# Side chains at a minibinder interface, one mutant at a time

The target was an AbiEi antitoxin C-terminal domain-containing protein from Microbacteriaceae.

Target sequence: MIIDADARAMRFEQETAALGGIARRSDLRRMGVDDEFVRILVARGGLIRVRQAWYALPATHLDVQRACRAGGRLACVSALRFLGEEVEGDGLLHIEIAANALARRPDPESGQVRVHQPRRPSRGDRAVVAIDVARNQWEQCGRTGR

Starting minibinder: MDFEKELQKIAEIEDKQERVKEAVKLIKRFMKEKGTSIGEAMIEFLDIVAEYFPESAKGEAALILIYAYIQLKEEEN

This is the structural model for those sequences.
């Protein structure tokens, strides 16, 4: 099937933005990156498998990769810092994993991750919650941690 | 043809869609000259990136190759 050039260019840009850090196998398939090429990319360092069926580009921010490896995405102060705000963190990686997801929780004995668990996924993309969500989460962290 | 130098030139192009277009042309030439499949060609170009590109540029180069692969596979269908 030949896709209209303008629609392809727009979809290409949208998928590039979605791959701006993290993709699932199904995202890659939808973009035309088949299983053979995924295997080649991982074997040759063109993609990083962060966990089963989830991939990062090599240049993806390390915190985005760590959040995905733990089963979530950047949230709270970690999202604020990633999005360019000059805020001081607490030494933990703040991630969001929605309660309606069946993902396993990170091992709390690792000591490196704080999990925010809303009933439904917050607005954002695969890598990070929206900045207003992140601000709200951090504000709540400050209130409860006093 | 010096495919390493040509890929490096393509990586310097500012326009993202033009970079992909030129990468597709380069890969097709490689496939014709070496008699390879798309997959075999991609292995060679990813090895070029791994060996000759600085660490700071490897991610962008891989992205160029990913989009070129997508285009090449669409043209096969």
């Amino acid at each position: 099937m030949i896709i209209d050039a303008d629609a392809r260019a727009m979809r290409f840009e949208q998928e590039t933005a979605a791959l701006g850090g993290i993709a699932r196998r199904s995202d890659l398939r939808r973009m035309g990156v088949d299983d053979e090429f995924v295997r080649i990319l991982v074997a040759r360092g063109g993609l990083i498998r962060v966990r089963q069926a989830w991939y990062a580009l090599p240049a993806t921010h390390l915190d985005v990769q760590r959040a995905c490896r733990a089963g979530g995405r950047l949230a709270c102060v970690s999202a604020l810092r990633f999005l360019g705000e000059e805020v001081e963190g607490d030494g933990l990686l703040h991630i969001e994993i929605a309660a309606n997801a069946l993902a396993r929780r990170p091992d709390p004995e690792s000591g490196q991750v704080r999990v925010h668990q809303p009933r439904r996924p917050s607005r954002g993309d695969r890598a990070v919650v929206a900045i207003d969500v992140a601000r709200n989460q951090w504000e709540q962290c400050g209130r409860t941690g006093r | 043809m010096d495919f390493e130098k040509e890929l490096q030139k393509i990586a310097e192009i500012e326009d993202k869609q033009e970079r992909v277009k030129e990468a597709v042309k380069l890969i097709k030439r490689f496939m014709k000259e070496k008699g390879t499949s798309i997959g075999e060609a991609m292995i060679e170009f990813l090895d070029i990136v791994a060996e000759y590109f600085p660490e700071s540029a490897k991610g962008e180069a891989a992205l160029i190759l990913i989009y070129a692969y997508i285009q090449l596979k669409e043209e096969e269908n």

Every structure and binding effect described here was predicted by computation, not measured.

## 1. Tyr69→Glu

Tyr69, in the binder's helix 4, hydrogen-bonded to target Asp34 and lay against both Asp34 and Phe37. With glutamate there, the mutant scored far below the starting design, which remained the reference. It could not be placed reliably on the target. Glutamate removed the aromatic ring and would have brought a negative charge close to an aspartate, probably a double penalty.

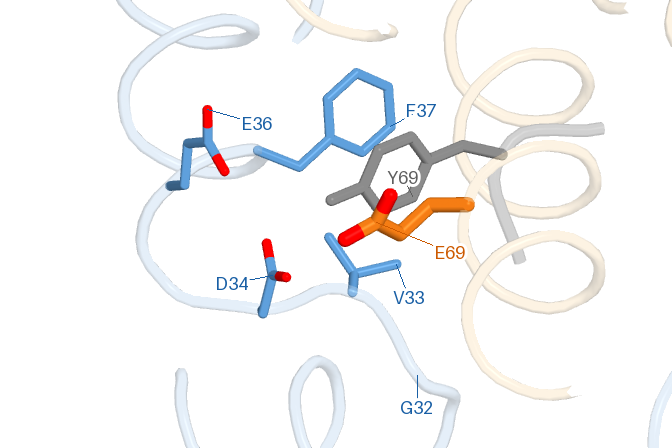
Tyr69→Glu laid onto the earlier design's pose near target Asp34 and Phe37, with the old side chain gray, the new one orange and target residues blue. In every panel, a dashed line is a polar contact in that particular model; the text follows the consensus of the predictions, so the two can differ.

## 2. Met42→Phe

On binder helix 3, Met42 rested against target Phe37. The phenylalanine mutant scored far below the reference, and its binding mode was uncertain. Aromatic rings often pair well, but this spot may have needed methionine's slimmer, more flexible chain.

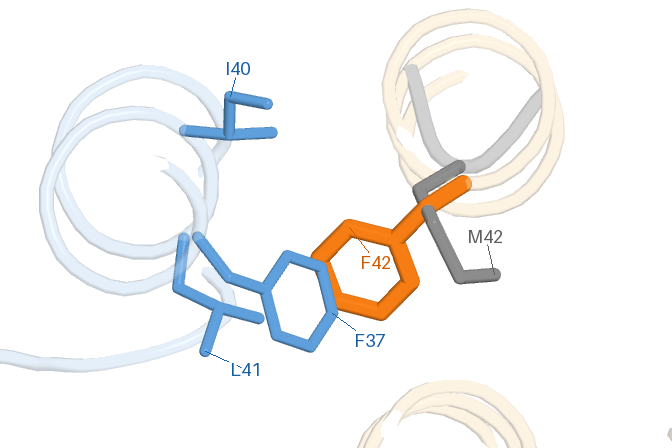
Met42→Phe overlaid on the earlier pose, beside target Phe37, Ile40 and Leu41.

## 3. Asn77→Gln

Asn77, the binder's last residue, sat in a loop and made no lasting contact with the target. Lengthening it to glutamine gave a score above the reference, and this mutant became the new reference. Gln77 had no consistent partner either, so the contacts did not explain the gain.

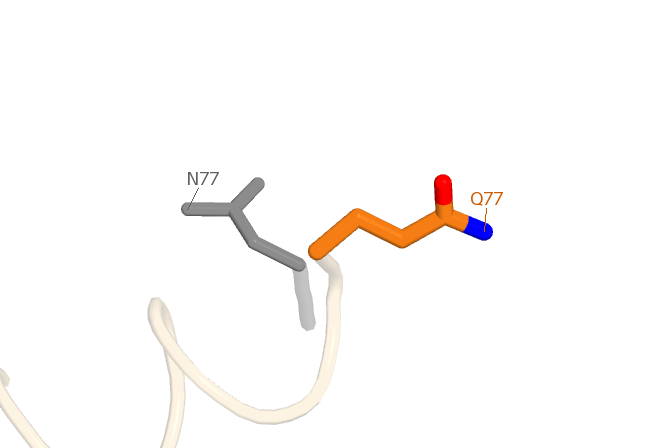
Asn77→Gln, with no target residue near enough to draw.

## 4. Tyr67→Phe

This substitution removed only the hydroxyl from binder Tyr67, a helix 4 residue that leaned on target Phe12. The score fell far below the reference. Phe67 still met target Phe12 and also reached Thr16, while binder Ala62 gained contact with target Gly46. Nothing in those contacts accounted for the drop, a reminder that added contact need not improve predicted binding.

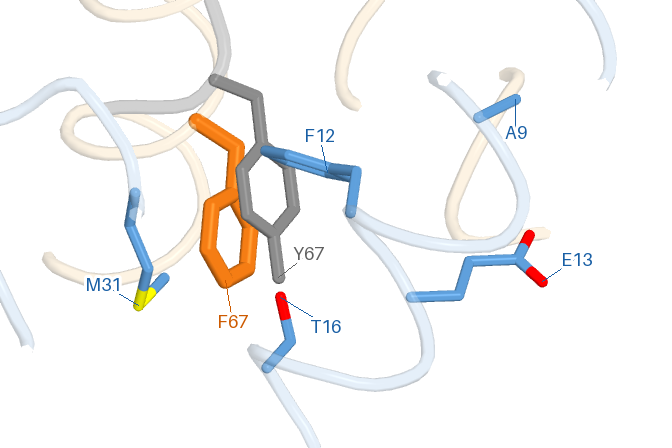
Tyr67→Phe among target Phe12, Thr16 and Met31.

## 5. Ile66→Leu

Binder Ile66, in helix 4, sat against target Leu41. Its isomer leucine scored far below the reference and yielded no dependable model of the complex. The two side chains are similarly hydrophobic but branch at different carbons, so shape was the likely problem.

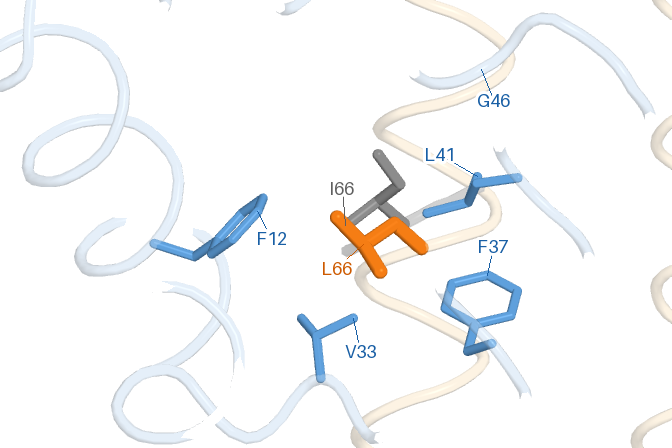
Ile66→Leu near target Val33, Phe37 and Leu41.

## 6. Asp47→Asn

Asp47 on binder helix 3 formed a salt bridge with target Arg44. Swapping in asparagine put the mutant far below the reference, with no well-defined placement on the target. Asparagine is nearly the same size as aspartate but neutral, which suggested that the charge mattered.

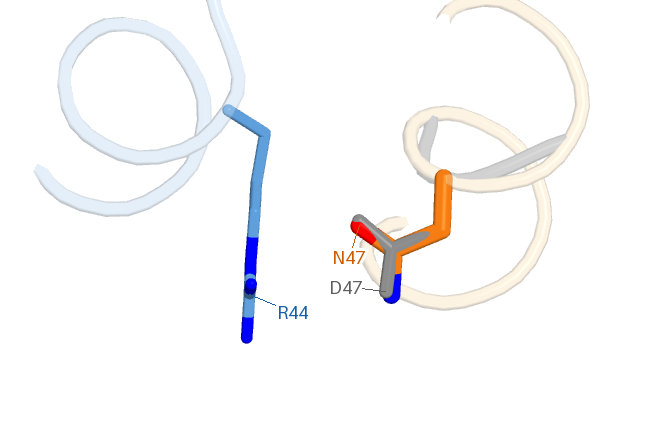
Asp47→Asn laid onto the earlier pose, with target Arg44.

## 7. Tyr69→Val + Gln71→Ile

Both substitutions were in binder helix 4, where Tyr69 hydrogen-bonded to target Asp34 and touched Phe37, while Gln71 had no regular target partner. The pair scored far below the reference. The predicted complex was too uncertain to read contacts from. Valine lacks tyrosine's reach and hydroxyl, a plausible cause, although its effect could not be separated from that of Ile71.

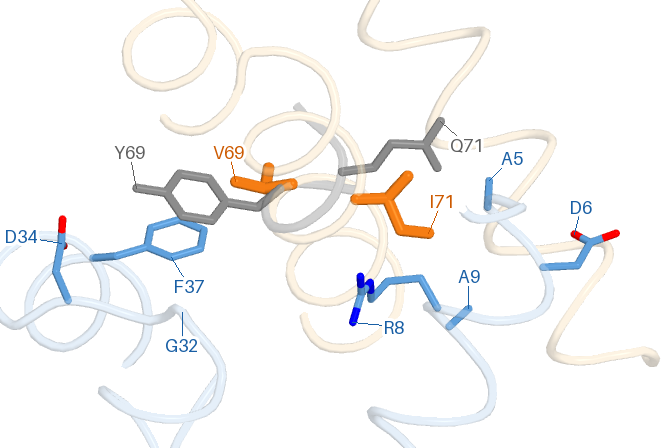
Tyr69→Val + Gln71→Ile, with target Arg8, Ala9, Asp34 and Phe37.

## 8. Asp47→Leu

Here leucine replaced binder Asp47, the salt-bridge partner of target Arg44. The result was a score far below the reference and no trustworthy binding mode. Leucine can lie along an arginine's hydrocarbon stem, but it cannot complement the charge. With both a polar and a nonpolar neutral replacement faring badly, the acidic group looked like the important feature.

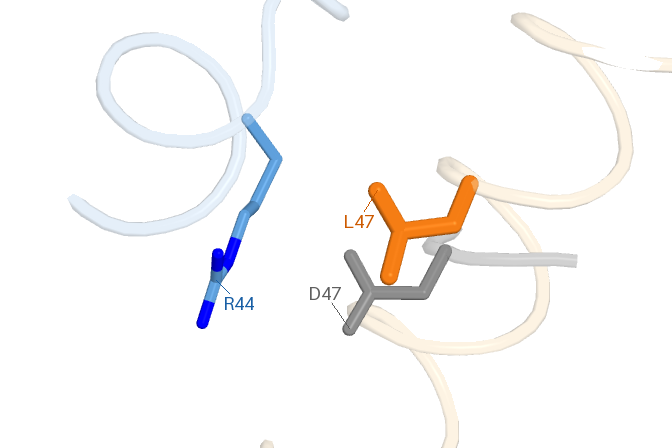
Asp47→Leu beside target Arg44.

## 9. Tyr69→Leu

Binder Tyr69, with its hydrogen bond to target Asp34 and its contact with Phe37, was changed to leucine. This mutant scored far below the reference, and the prediction did not settle on a convincing complex. Leucine adds no charge, so repulsion could not be the whole story at this position. Glutamate, valine and leucine all lack both the ring and the hydroxyl, and either or both may have been needed.

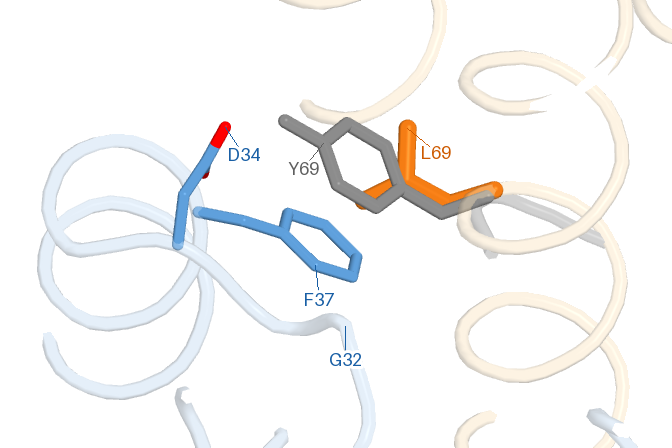
Tyr69→Leu superimposed on the earlier pose, near target Gly32, Asp34 and Phe37.

## 10. Lys16→Arg + Ala62→Ile

In the binder, Lys16 on helix 2 had no persistent target contact, and Ala62 on helix 4 only grazed target Gly46. The double mutant scored above the reference, and both substitutions were carried forward.

Binder Ile62 now packed against target Gly46, binder Arg16 brushed target Thr16, and binder Ile70 picked up target Gly32. Glycine leaves its backbone exposed, and a larger hydrophobic side chain may have covered that surface better than alanine did. Neither substitution was tested alone, so the credit belonged to the pair.

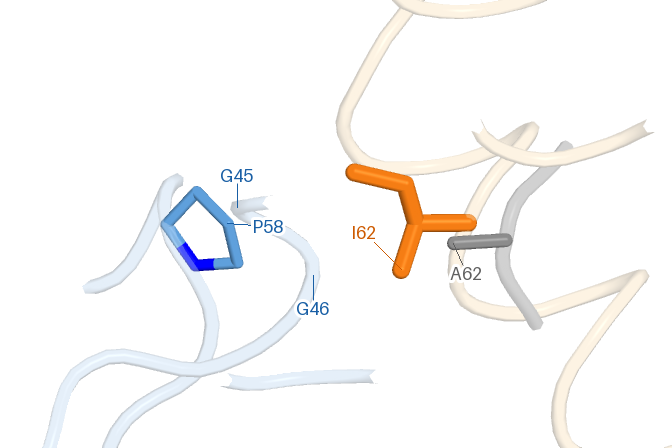
Ala62→Ile next to target Gly45, Gly46 and Pro58.

## 11. Gly59→Asn

Binder Gly59, in helix 4, made no sustained contact with the target. With asparagine in its place, the design scored above the reference and took over that role.

Asn59 lay against target Leu57 and Ala59, and hydrogen-bonded to the target's Ala59 backbone and to Thr60. Binder Ile62 also gained target Leu57 and Pro58, and binder Leu46 gained target Ile40. Loops often leave backbone groups free to pair with an amide, so asparagine probably anchored helix 4 to this loop and helped other side chains settle in.

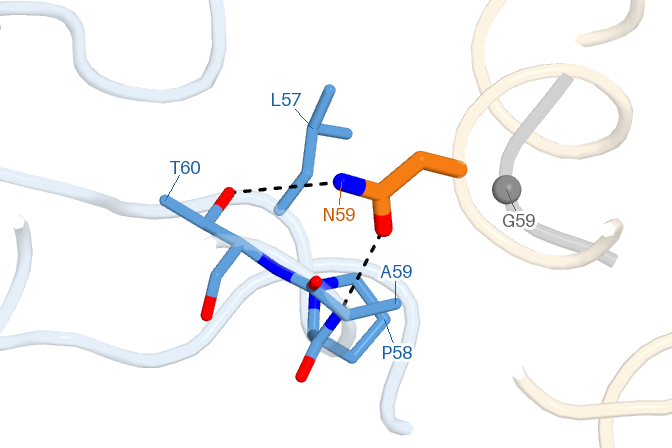
Gly59→Asn with target Leu57, Pro58, Ala59 and Thr60.

## 12. Ile66→Glu + Lys73→Gly

On binder helix 4, Ile66 now contacted target Leu19 and Leu41, while Lys73 only skimmed target Asp34. Together the substitutions scored far below the reference, leaving the binder's position unresolved. Burying a charge between leucines is costly, and glycine tends to destabilize helices, so either change could have been responsible.

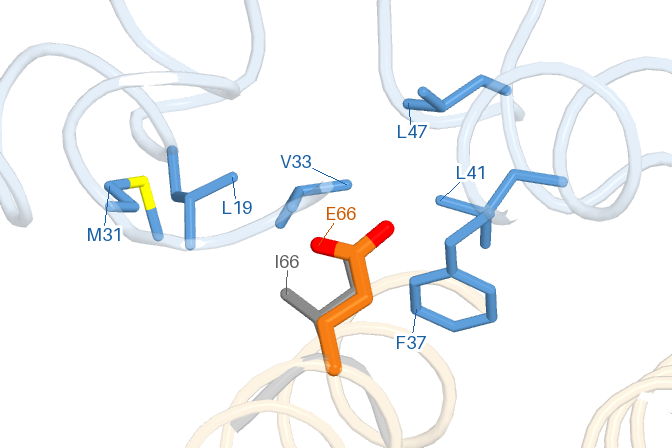
Ile66→Glu laid onto the earlier pose, among target Leu19, Val33, Phe37 and Leu41.

## 13. Leu46→Met + Ile70→Leu

Leu46 on binder helix 3 nestled against target Ile40, Leu41 and Arg44, and Ile70 on binder helix 4 covered target Met31, Gly32 and Val33. This mutant's score landed far below the reference.

Met46 lost target Ile40 and Leu70 lost target Met31, though each kept its other partners. Binder Tyr69 also stopped packing against target Asp34. Both substitutions preserved hydrophobic character, so a poorer fit was the likely cause, but their separate effects were unknown.

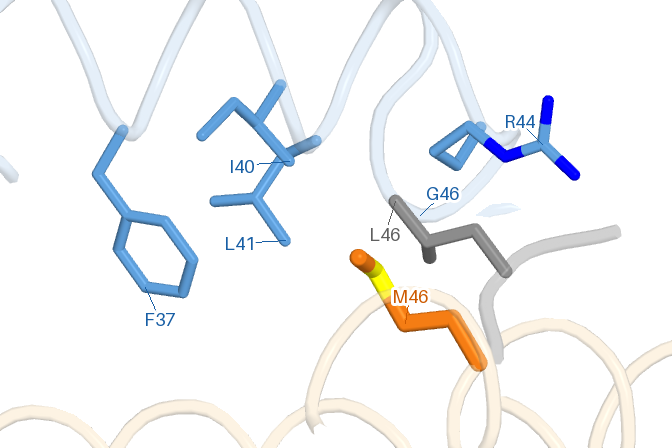
Leu46→Met near target Ile40, Leu41 and Arg44.

## 14. Glu74→Lys

Glu74, in binder helix 4, had formed a salt bridge with target Arg8 in the starting design but had no stable contact in the current reference. Reversing its charge left the score about level with the reference, and the substitution was not kept. Lys74 found no lasting partner, and binder Ile70 lost its contact with target Gly32. Charge probably mattered little because the salt bridge was no longer a regular part of the interface.

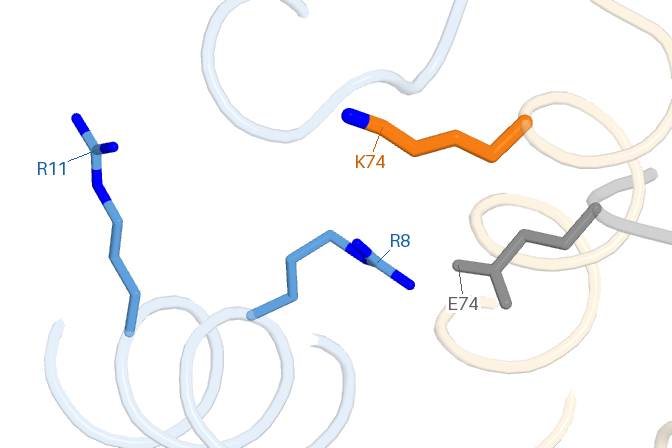
Glu74→Lys with target Arg8 and Arg11.

## 15. Asn59→Tyr + Tyr67→Ile

Binder Asn59 touched target Leu57 and Ala59 and hydrogen-bonded to the Ala59 backbone and Thr60. Farther along helix 4, binder Tyr67 now rested on target Met31. The combination scored below the reference.

Tyr59 kept the packing but not the hydrogen bonds, and Ile67 shifted to target Ala9 and Phe12. Binder Ile62 lost target Leu57 and Pro58, and binder Leu46 lost target Ile40, the same contacts that had arrived with Asn59. That pattern suggested a loosened hold on the loop, though Ile67 may also have contributed.

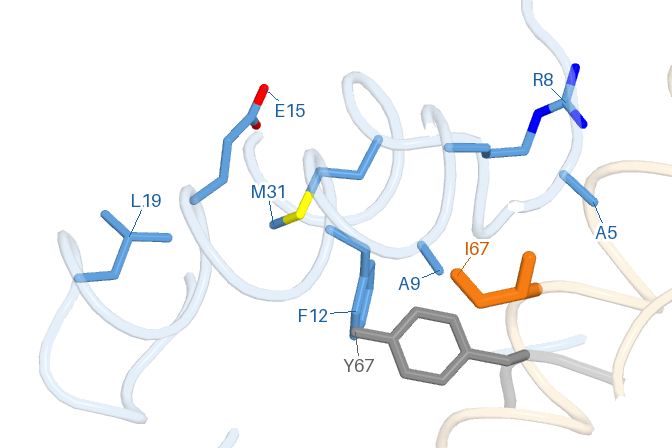
Tyr67→Ile among target Ala9, Phe12 and Met31.

## 16. Leu46→Phe

Phenylalanine replaced binder Leu46, the helix 3 residue that met target Ile40, Leu41 and Arg44. It scored below the reference. The ring kept target Ile40 and Leu41 but traded Arg44 for Phe37. On helix 4, binder Tyr69 no longer packed against target Asp34, nor binder Ile70 against target Gly32. The extra bulk may have nudged the binder enough to disturb those contacts.

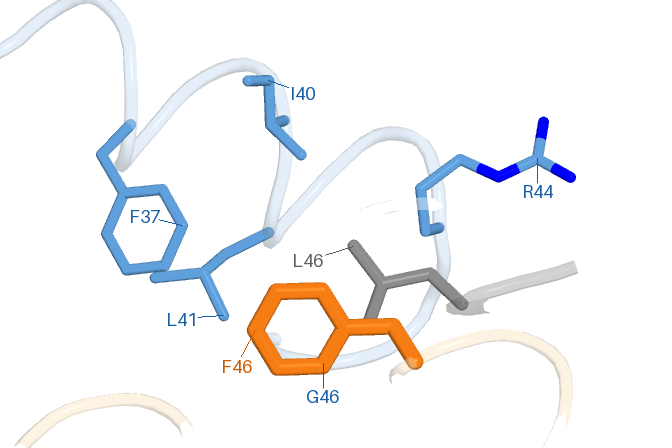
Leu46→Phe beside target Phe37, Ile40, Leu41 and Arg44.

## The best design and what the target wants

The best design was mutant 11, which carried Lys16→Arg + Gly59→Asn + Ala62→Ile + Asn77→Gln. It scored far above the starting design, and its interface was predicted with confidence.

Final sequence: MDFEKELQKIAEIEDRQERVKEAVKLIKRFMKEKGTSIGEAMIEFLDIVAEYFPESAKNEAILILIYAYIQLKEEEQ

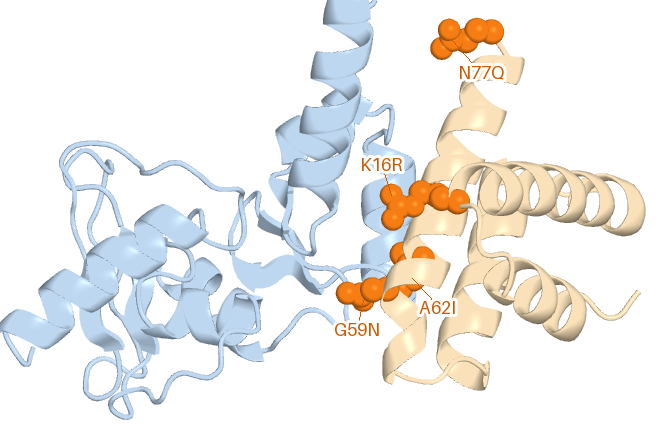
The final complex, with the target pale blue, the binder pale orange and the side chains that differ from the start as orange spheres.

The predictions favored a closely fitted hydrophobic center. On binder helix 3, Met42, Ile43 and Leu46 covered target Phe37, Ile40 and Leu41. On binder helix 4, Leu63, Ile66, Tyr67 and Ile70 spread across target Leu19, Met31 to Val33, Leu41 and Leu57. Binder Ile62, introduced as half of a pair, extended that surface to target Gly46, Leu57 and Pro58. Binder positions 43 and 63 were never varied, so their preferences remained untested.

Around this center, the predictions favored specific polar groups on the binder: an acid at position 47 facing target Arg44, tyrosine at 69 for target Asp34 and Phe37, and asparagine at 59 to hydrogen-bond with the target loop at Ala59 and Thr60. Binder position 74 accepted either charge.

They disfavored neutralizing binder Asp47, replacing either tyrosine at 67 or 69, and putting phenylalanine at 42 or 46. Even Ile66→Leu and the pair Leu46→Met + Ile70→Leu carried large penalties, so predicted binding to this target appeared to depend on the exact shape of a side chain as well as its hydrophobicity.